The target is a bacterial antibiotic biosynthesis monooxygenase.

Target sequence: MATHGHVVRFVARPGKRDELVAILKPMFNEVEKEPGTLLYLMHLSDNEPDVVWFYERYQDKAAFEIHRTSATHDAVLASLKPVLAAPPEIHWLSLVAGKGLPSPASGGAPG

Starting minibinder sequence: PFNLTPEQQRYLALIGEQFILFADQYPENVPDDLANASDDEVFQMLMGLKLFIAVKFDADADELRQIREVLALMREMHREGIDIFPDYNARRRR

The two are predicted to dock like this:
């Protein structure tokens, strides 16, 4: 069964990256309630001081739809305008191989 | 058929206006042949448009929820062959 995933690039306004991180953090409480959210990782760019990267992977498109329709997700989006320099970039990704992927139904054989 | 409430009709109009700005600024995010675009292409386009609206315009969380719901209806309209951005398409005919 193919998982659904993407990378999101956020560009904060100059000096606003810490505030952007704080605005995005409530999503980490929300995803704990989403069994179909397999990976949800926020990264600071080491080379671009205003950039935050997300790596997200969902069990399927339906799990992603649950994530993006939560009230928490709407509230976070509503708070982004004062801290973002531009609309976020979404890069849709097909999984070919990996290590560290969660096994949501049962433990699969380690690799 | 899609029977939108008056409030949903206002959001449909807002989304149409914002799409013109979005398409001018991010033309690479709009399929060349929108009428025949796949469901996945439309989904990706509408996700980009939602983020554009969220960043460019001062919408609160309830407004973003309502916009999200209207965008979902527009995706269904596209699946049924309905022109979801008629003002944009009219501008391109010139």
């Amino acid at each position: 069964m193919a998982t659904h995933g993407h990378v999101v690039r956020f560009v904060a306004r100059p000096g606003k990256r810490d505030e952007l991180v704080a605005i995005l953090k409530p999503m980490f409480n929300e995803v704990e309630k989403e069994p179909g959210t397999l990976l949800y990782l926020m990264h600071l760019s080491d080379n671009e001081p205003d950039v935050v990267w997300f790596y997200e992977r969902y069990q399927d498109k339906a799990a992603f739809e649950i994530h993006r329709t939560s009230a928490t997700h709407d509230a976070v989006l509503a708070s982004l305008k004062p801290v973002l320099a531009a609309p976020p970039e979404i890069h849709w990704l097909s999984l070919v191989a990996g290590k560290g992927l969660p096994s949501p139904a049962s433990g699969g054989a380690p690799g | 058929p899609f029977n939108l409430t008056p409030e949903q009709q206002r959001y449909l109009a807002l989304i149409g206006e914002q799409f013109i700005l979005f398409a001018d600024q991010y033309p690479e995010n709009v399929p060349d042949d929108l009428a025949n675009a796949s469901d996945d292409e439309v989904f990706q386009m509408l996700m980009g448009l939602k983020l554009f609206i969220a960043v460019k315009f001062d919408a609160d969380a309830d407004e973003l929820r309502q916009i999200r719901e209207v965008l979902a209806l527009m995706r269904e309209m596209h699946r049924e062959g309905i022109d979801i951005f008629p003002d944009y398409n009219a501008r391109r005919r010139r």

Every structure here is predicted, and every statement about binding is inferred from those structures rather than measured.

## Mutant 1: F43W and D58N

The binder substitutions F43W and D58N are predicted to impair binding severely. In the starting design, Phe43 on binder helix 2 sits against target Phe64, Glu65 and Trp92, while the binder's loop residue Asp58 only grazes target Lys81. The mutant cannot be placed reliably on the target, so its contacts are unknown. Tryptophan may be too bulky for this aromatic site, but the lost charge at position 58 could also matter.

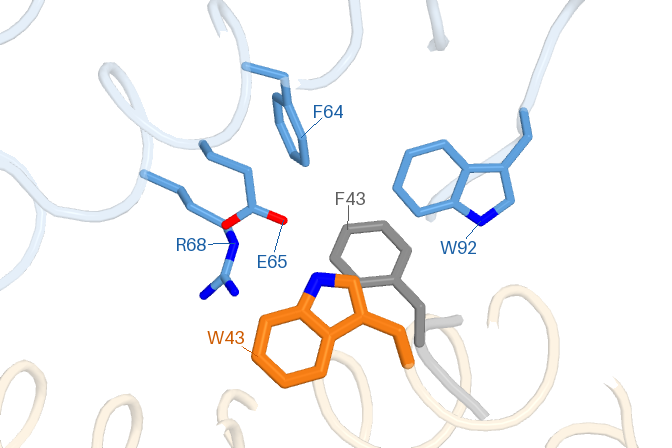
F43W laid onto the earlier pose, with the old side chain gray, the new one orange, and target Phe64, Glu65, Arg68 and Trp92 blue. Each close-up shows one of several predicted models, with close polar atoms joined by dashes; the discussion ignores those that don't recur across predictions.

## Mutant 2: D60N and L64K

With D60N and L64K, the binder is predicted to bind far more weakly than the starting design. Leu64 on binder helix 3 rests on target Leu77 and Ala78, whereas binder Asp60, in the preceding loop, scarcely reaches Ala78. No dependable complex emerges for the mutant. A charged lysine against two nonpolar side chains is a plausible cause, though its effect cannot be separated from that of D60N.

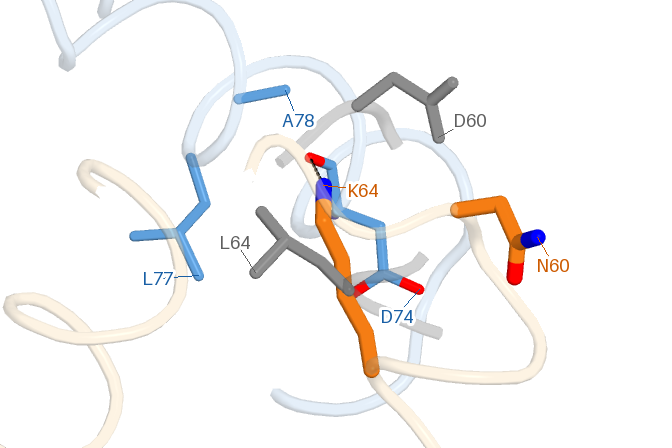
L64K and D60N beside target Asp74, Leu77 and Ala78.

## Mutant 3: V55L and F57Y

Combining V55L with F57Y is expected to reduce affinity sharply. Val55, late in binder helix 2, contacts target Pro87, and the binder's loop residue Phe57 brushes target Lys81. Leucine adds a carbon and moves the branch point, while tyrosine adds a hydroxyl. These modest changes leave the binding mode uncertain, perhaps because space near the target loop is limited.

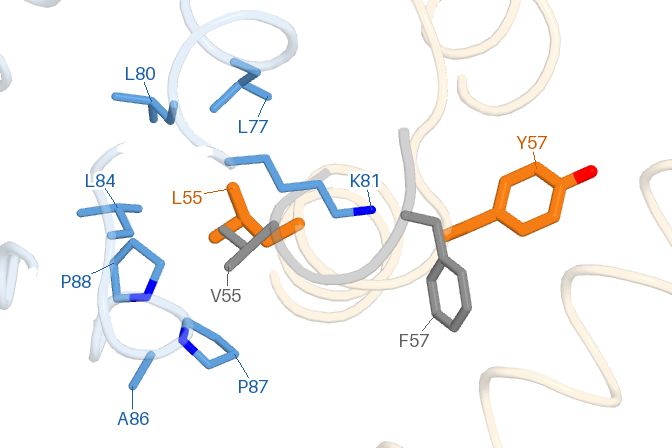
V55L and F57Y among target residues including Lys81, Leu84, Ala86 and Pro87.

## Mutant 4: D60E

D60E alone is predicted to be deleterious. The binder's loop keeps its negative charge and gains just one methylene, yet the mutant has no convincing placement on the target. The original marginal contact with target Ala78 does not explain this. The starting design remains the running best.

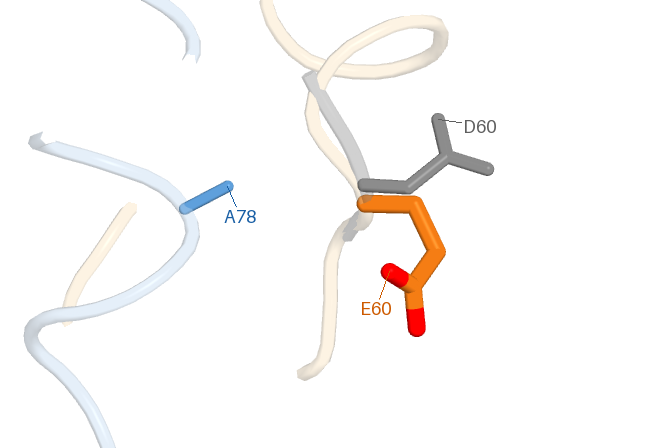
D60E next to target Ala78.

## Mutant 5: L64F

With L64F, the modelled interface improves greatly, and this mutant becomes the running best. The binder's new Phe64 meets the same target residues as leucine did, Leu77 and Ala78, but its broad ring probably covers this nonpolar stretch of helix more fully.

The effects extend beyond that site. Binder Val55 gains contact with target Ala86, and binder Asp58 forms a salt bridge with target Lys81. Meanwhile, binder Leu51 leaves target Leu77, and binder Arg75 loses its salt bridge to target Glu65. One side chain appears to adjust how the whole binder sits.

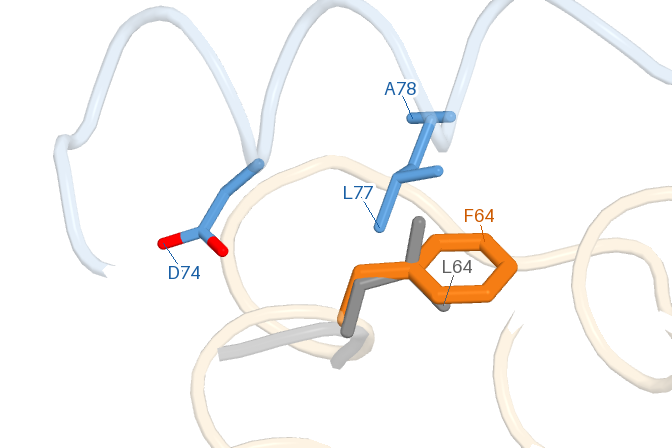
L64F with target Asp74, Leu77 and Ala78.

## Mutant 6: A54G and F64Y

Adding A54G and F64Y to the running best is predicted to be strongly deleterious. Binder Ala54 and Phe64 both lie against target Leu77, and with both replaced, no trustworthy complex is obtained. Glycine removes a contacting methyl group and tends to destabilize helices, while tyrosine brings a polar hydroxyl to a nonpolar patch. Either could be responsible.

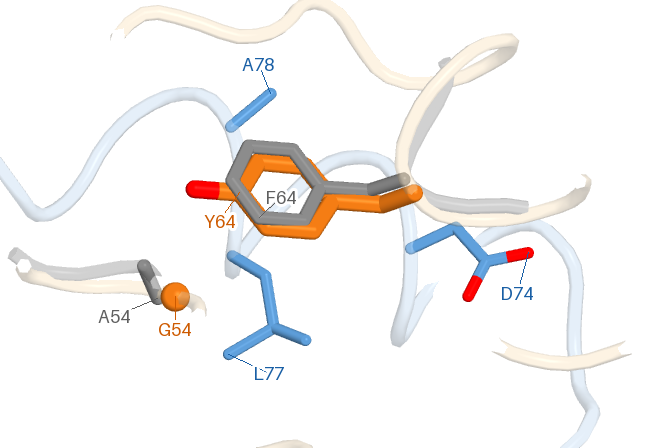
F64Y and A54G near target Asp74, Leu77 and Ala78.

## Mutant 7: F64A

The F64A mutant is predicted to bind much more weakly. It loses the ring that covers target Leu77 and Ala78, and its position on the target becomes uncertain. Single substitutions now rank phenylalanine well above both leucine and alanine at binder position 64, suggesting that this patch rewards a large hydrophobic surface. The running best keeps its phenylalanine.

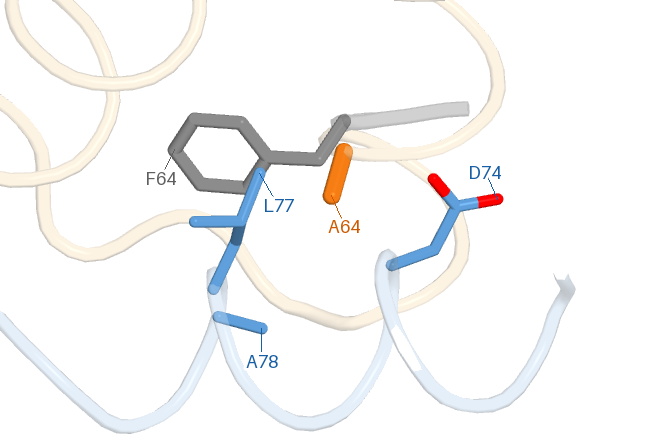
F64A opposite target Asp74, Leu77 and Ala78.

## Mutant 8: K50R and F57V

Together, K50R and F57V are expected to enhance affinity, and both are carried forward. Lys50 on binder helix 2 touches target Leu77 and sits near the like charge of target Arg68. Arg50 retains both features, but adds a salt bridge to target Asp74 and a hydrogen bond to the backbone of target Arg68. Its guanidinium group can serve several acceptors at once, which may offset the repulsion.

Binder Val57, like the phenylalanine it replaces, only skims target Lys81. The contacts therefore point toward K50R, although no mutant tests it alone.

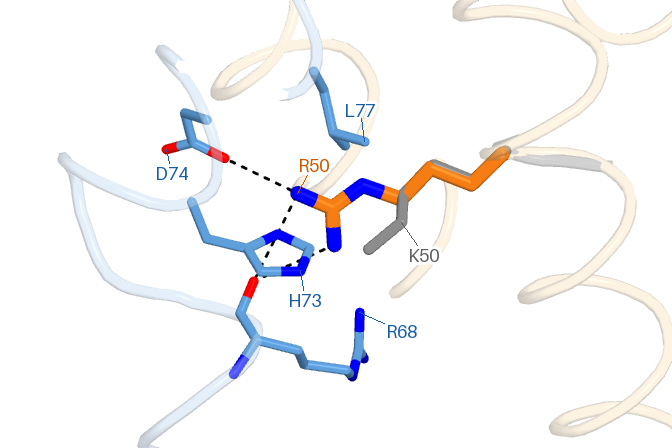
K50R with target Arg68, His73, Asp74 and Leu77.

## Mutant 9: D40F and A61S

On introducing D40F and A61S, the modelled interface deteriorates markedly. Asp40 on binder helix 2 forms a salt bridge with target Lys61, which Phe40 trades for packing against target His4, Lys61 and Phe64. On binder helix 3, Ala61 touches target Ala75, whereas Ser61 has no consistent partner.

Elsewhere, binder Tyr26 and Asn29 gain hydrogen bonds to the target backbone at Pro87 and Ile90, respectively. However, binder Phe43 and Met47 both lose target Trp92, and binder Asp58 no longer rests against target Lys81. The binder seems to shift, acquiring contacts that do not repay those it gives up.

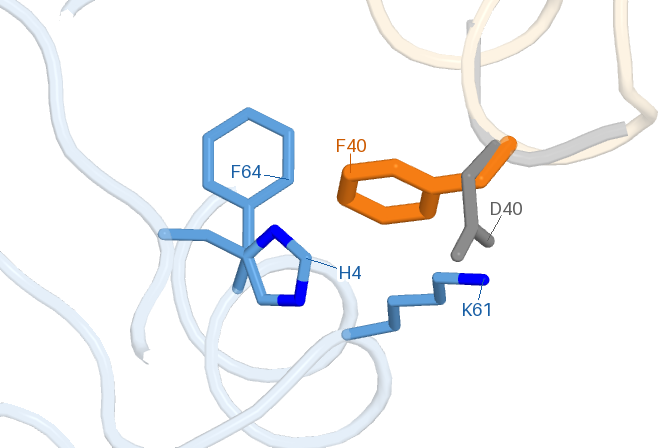
D40F near target His4, Lys61 and Phe64, with the old binder laid onto the new pose.

## Mutant 10: F43E and G48Q

The pair F43E and G48Q, both on binder helix 2, is predicted to be neutral, leaving the running best unchanged. Glu43 gives up the ring's contacts with target Phe64 and Trp92 and puts a negative charge near target Glu65. Where binder Gly48 has no stable contact, Gln48 lies against target Ile90 and hydrogen-bonds to its backbone. A loss and a gain may be cancelling, so a neutral pair need not mean two neutral substitutions.

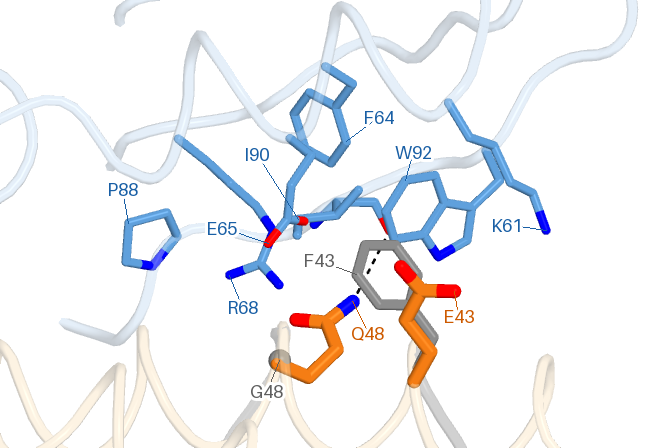
F43E and G48Q with target residues including Phe64, Glu65, Ile90 and Trp92.

## Mutant 11: D40P and K56L

D40P with K56L is expected to reduce affinity greatly. Binder Pro40 still touches target Lys61 but cannot form a salt bridge, and binder position 56 stays at the fringe of target Lys81. Binder Arg75 regains its bridge to target Glu65, while binder Phe43 loses target Trp92. Both mutants that replace Asp40 thus disturb the Trp92 contact, suggesting that the charge pair helps position this end of helix 2, although each carries a second substitution.

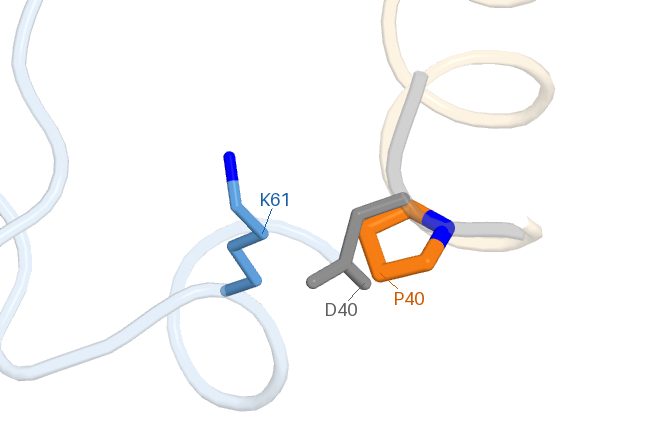
D40P beside target Lys61, with the old binder superimposed on the new pose.

## Mutant 12: M47Q and A61Y

M47Q and A61Y together are predicted to impair binding. On binder helix 2, Gln47 keeps methionine's neighbours, target Phe64, Arg68 and Trp92, but a polar amide is probably a poorer partner for the two rings. Binder Tyr61 reaches target Asp74 as well as Ala75. Its bulk may displace helix 3, since binder Phe64 loses target Leu77 and binder Arg68 loses its hydrogen bond to the backbone of target Thr69. Neither substitution is kept.

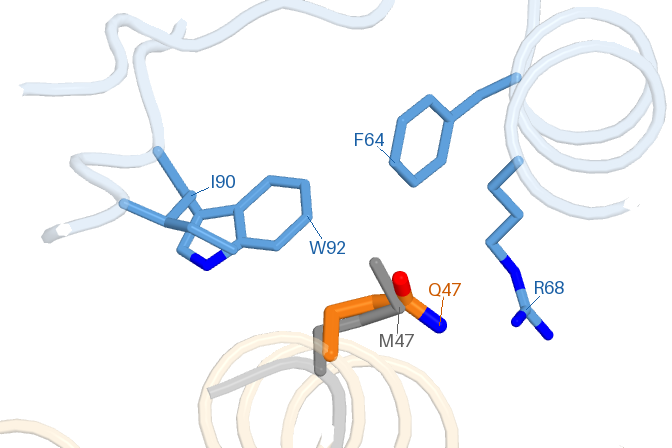
M47Q among target Phe64, Arg68, Ile90 and Trp92.

## Mutant 13: G48Q and K56N

The mutant carrying G48Q and K56N is predicted to bind more tightly and becomes the running best. Unlike glycine, binder Gln48 reaches across to hydrogen-bond with the backbone of target Pro88 and Ile90, where a loop runs into a strand. An amide suits exposed backbone because it can both donate and accept hydrogen bonds.

Binder Asn56, like the earlier lysine, makes only glancing contact with target Lys81. G48Q, here with binder Phe43 intact, is the likelier contributor and fits the proposed cancellation in mutant 10, but K56N may share the credit.

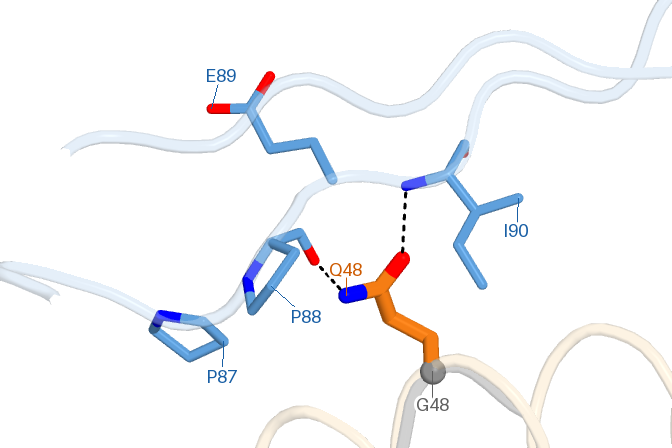
G48Q alongside target Pro87, Pro88, Glu89 and Ile90.

## Mutant 14: F43L and V55R

F43L combined with V55R is predicted to weaken binding drastically. In the running best, binder Phe43 engages target Phe64, Arg68 and Trp92, while binder Val55 nestles against target Leu84, Ala86 and Pro87. The mutant's arrangement is too uncertain to read. Leucine removes an aromatic face and arginine brings a long, charged chain to a nonpolar site, so either end of helix 2 could lose its hold.

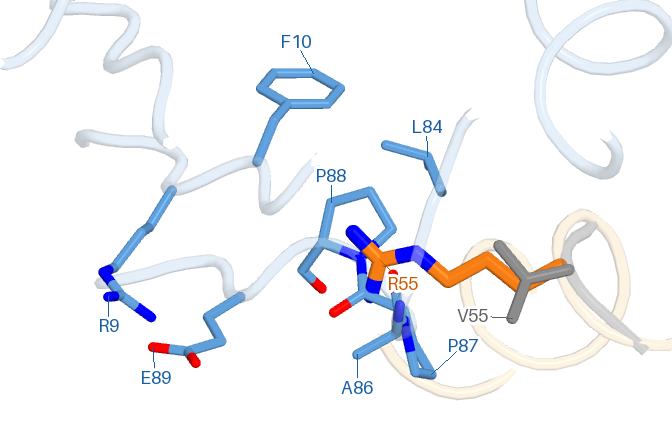
V55R laid onto the earlier pose, with target residues including Leu84, Ala86 and Pro87.

## Mutant 15: V57P

With V57P, the modelled interface deteriorates substantially. Binder position 57 hardly meets target Lys81 before or after, but the neighbouring binder Asp58 loses its packing against that lysine. Proline restricts backbone angles and lacks an amide hydrogen, so it may reshape the loop that presents Asp58.

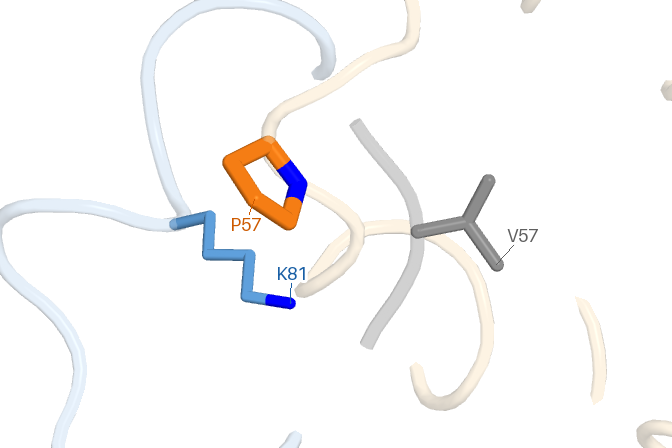
V57P near target Lys81, with the old binder laid onto the new pose.

## Mutant 16: Q44A

Q44A is expected to leave affinity about the same and is not carried forward. On binder helix 2, Ala44 contacts target Trp92, as glutamine does. The useful part of that contact probably lies close to the binder's backbone, with the amide adding little.

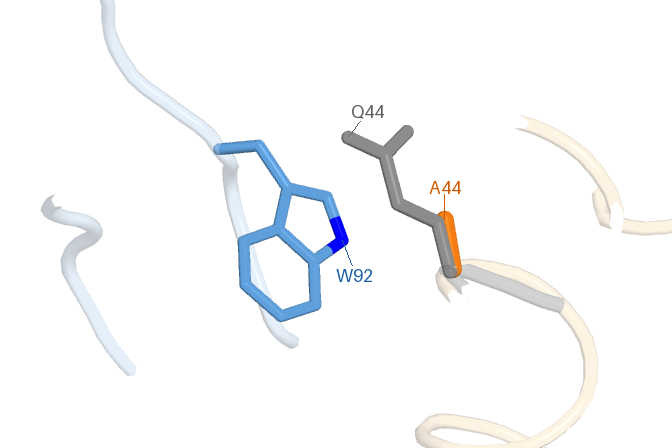
Q44A against target Trp92.

## Mutant 17: V57Q

V57Q is predicted to be neutral, so the running best keeps valine. Either side chain only brushes target Lys81. That a branched nonpolar residue and a longer polar one fare alike supports the idea that proline's penalty here comes from the backbone.

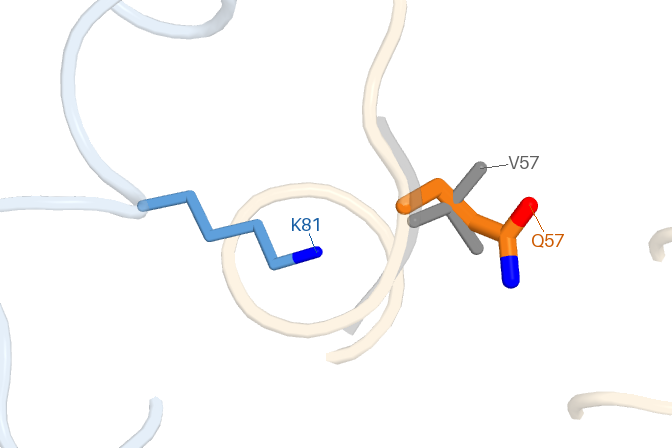
V57Q beside target Lys81.

## The best design and what the target favors

The best design overall is mutant 13, which differs from the start by G48Q, K50R, K56N, F57V and L64F. It is predicted to bind far more tightly than the starting design, and its interface is modelled with confidence.

Final sequence: PFNLTPEQQRYLALIGEQFILFADQYPENVPDDLANASDDEVFQMLMQLRLFIAVNVDADADEFRQIREVLALMREMHREGIDIFPDYNARRRR

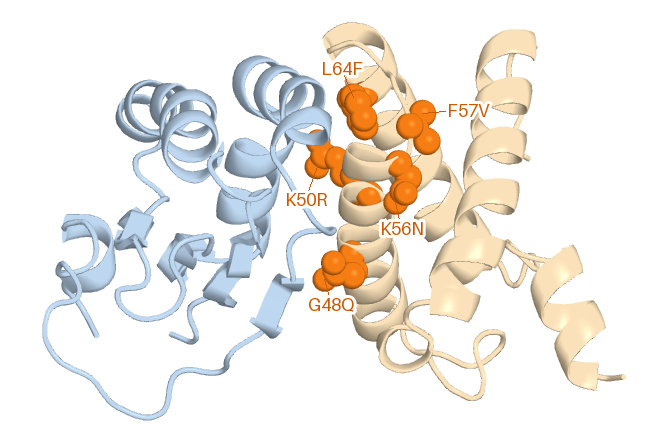
The whole final complex, with the target pale blue, the binder pale orange and the side chains that differ from the start as orange spheres.

The predictions favor a binder that covers three largely nonpolar patches. The clearest preference is for phenylalanine at binder position 64, over target Leu77 and Ala78, with binder Ala54 alongside. Binder Phe43 and Met47 supply an aromatic ring and a flexible hydrophobic chain around target Trp92. Binder Leu51, Phe52 and the compact Val55 cover the target stretch from Leu84 to Ile90, although the first two are never varied.

Around these patches, the favored polar residues have specific partners. Binder Asp40 and Asp58 pair with target Lys61 and Lys81, respectively. Binder Arg50 and Arg68 engage target Asp74 and nearby backbone, and binder Gln48 bonds to the backbone of target Pro88 and Ile90. Binder positions 44 and 57 allow some freedom, accepting alanine and glutamine, respectively.

The predictions argue most directly against a smaller side chain at binder position 64, proline at 57 and glutamate at 60. With less certainty, because the evidence comes from paired substitutions, they also discourage charge or added polarity at 47 and 64, extra bulk at 55 and 61, and replacing binder Asp40, Phe43 or Ala54.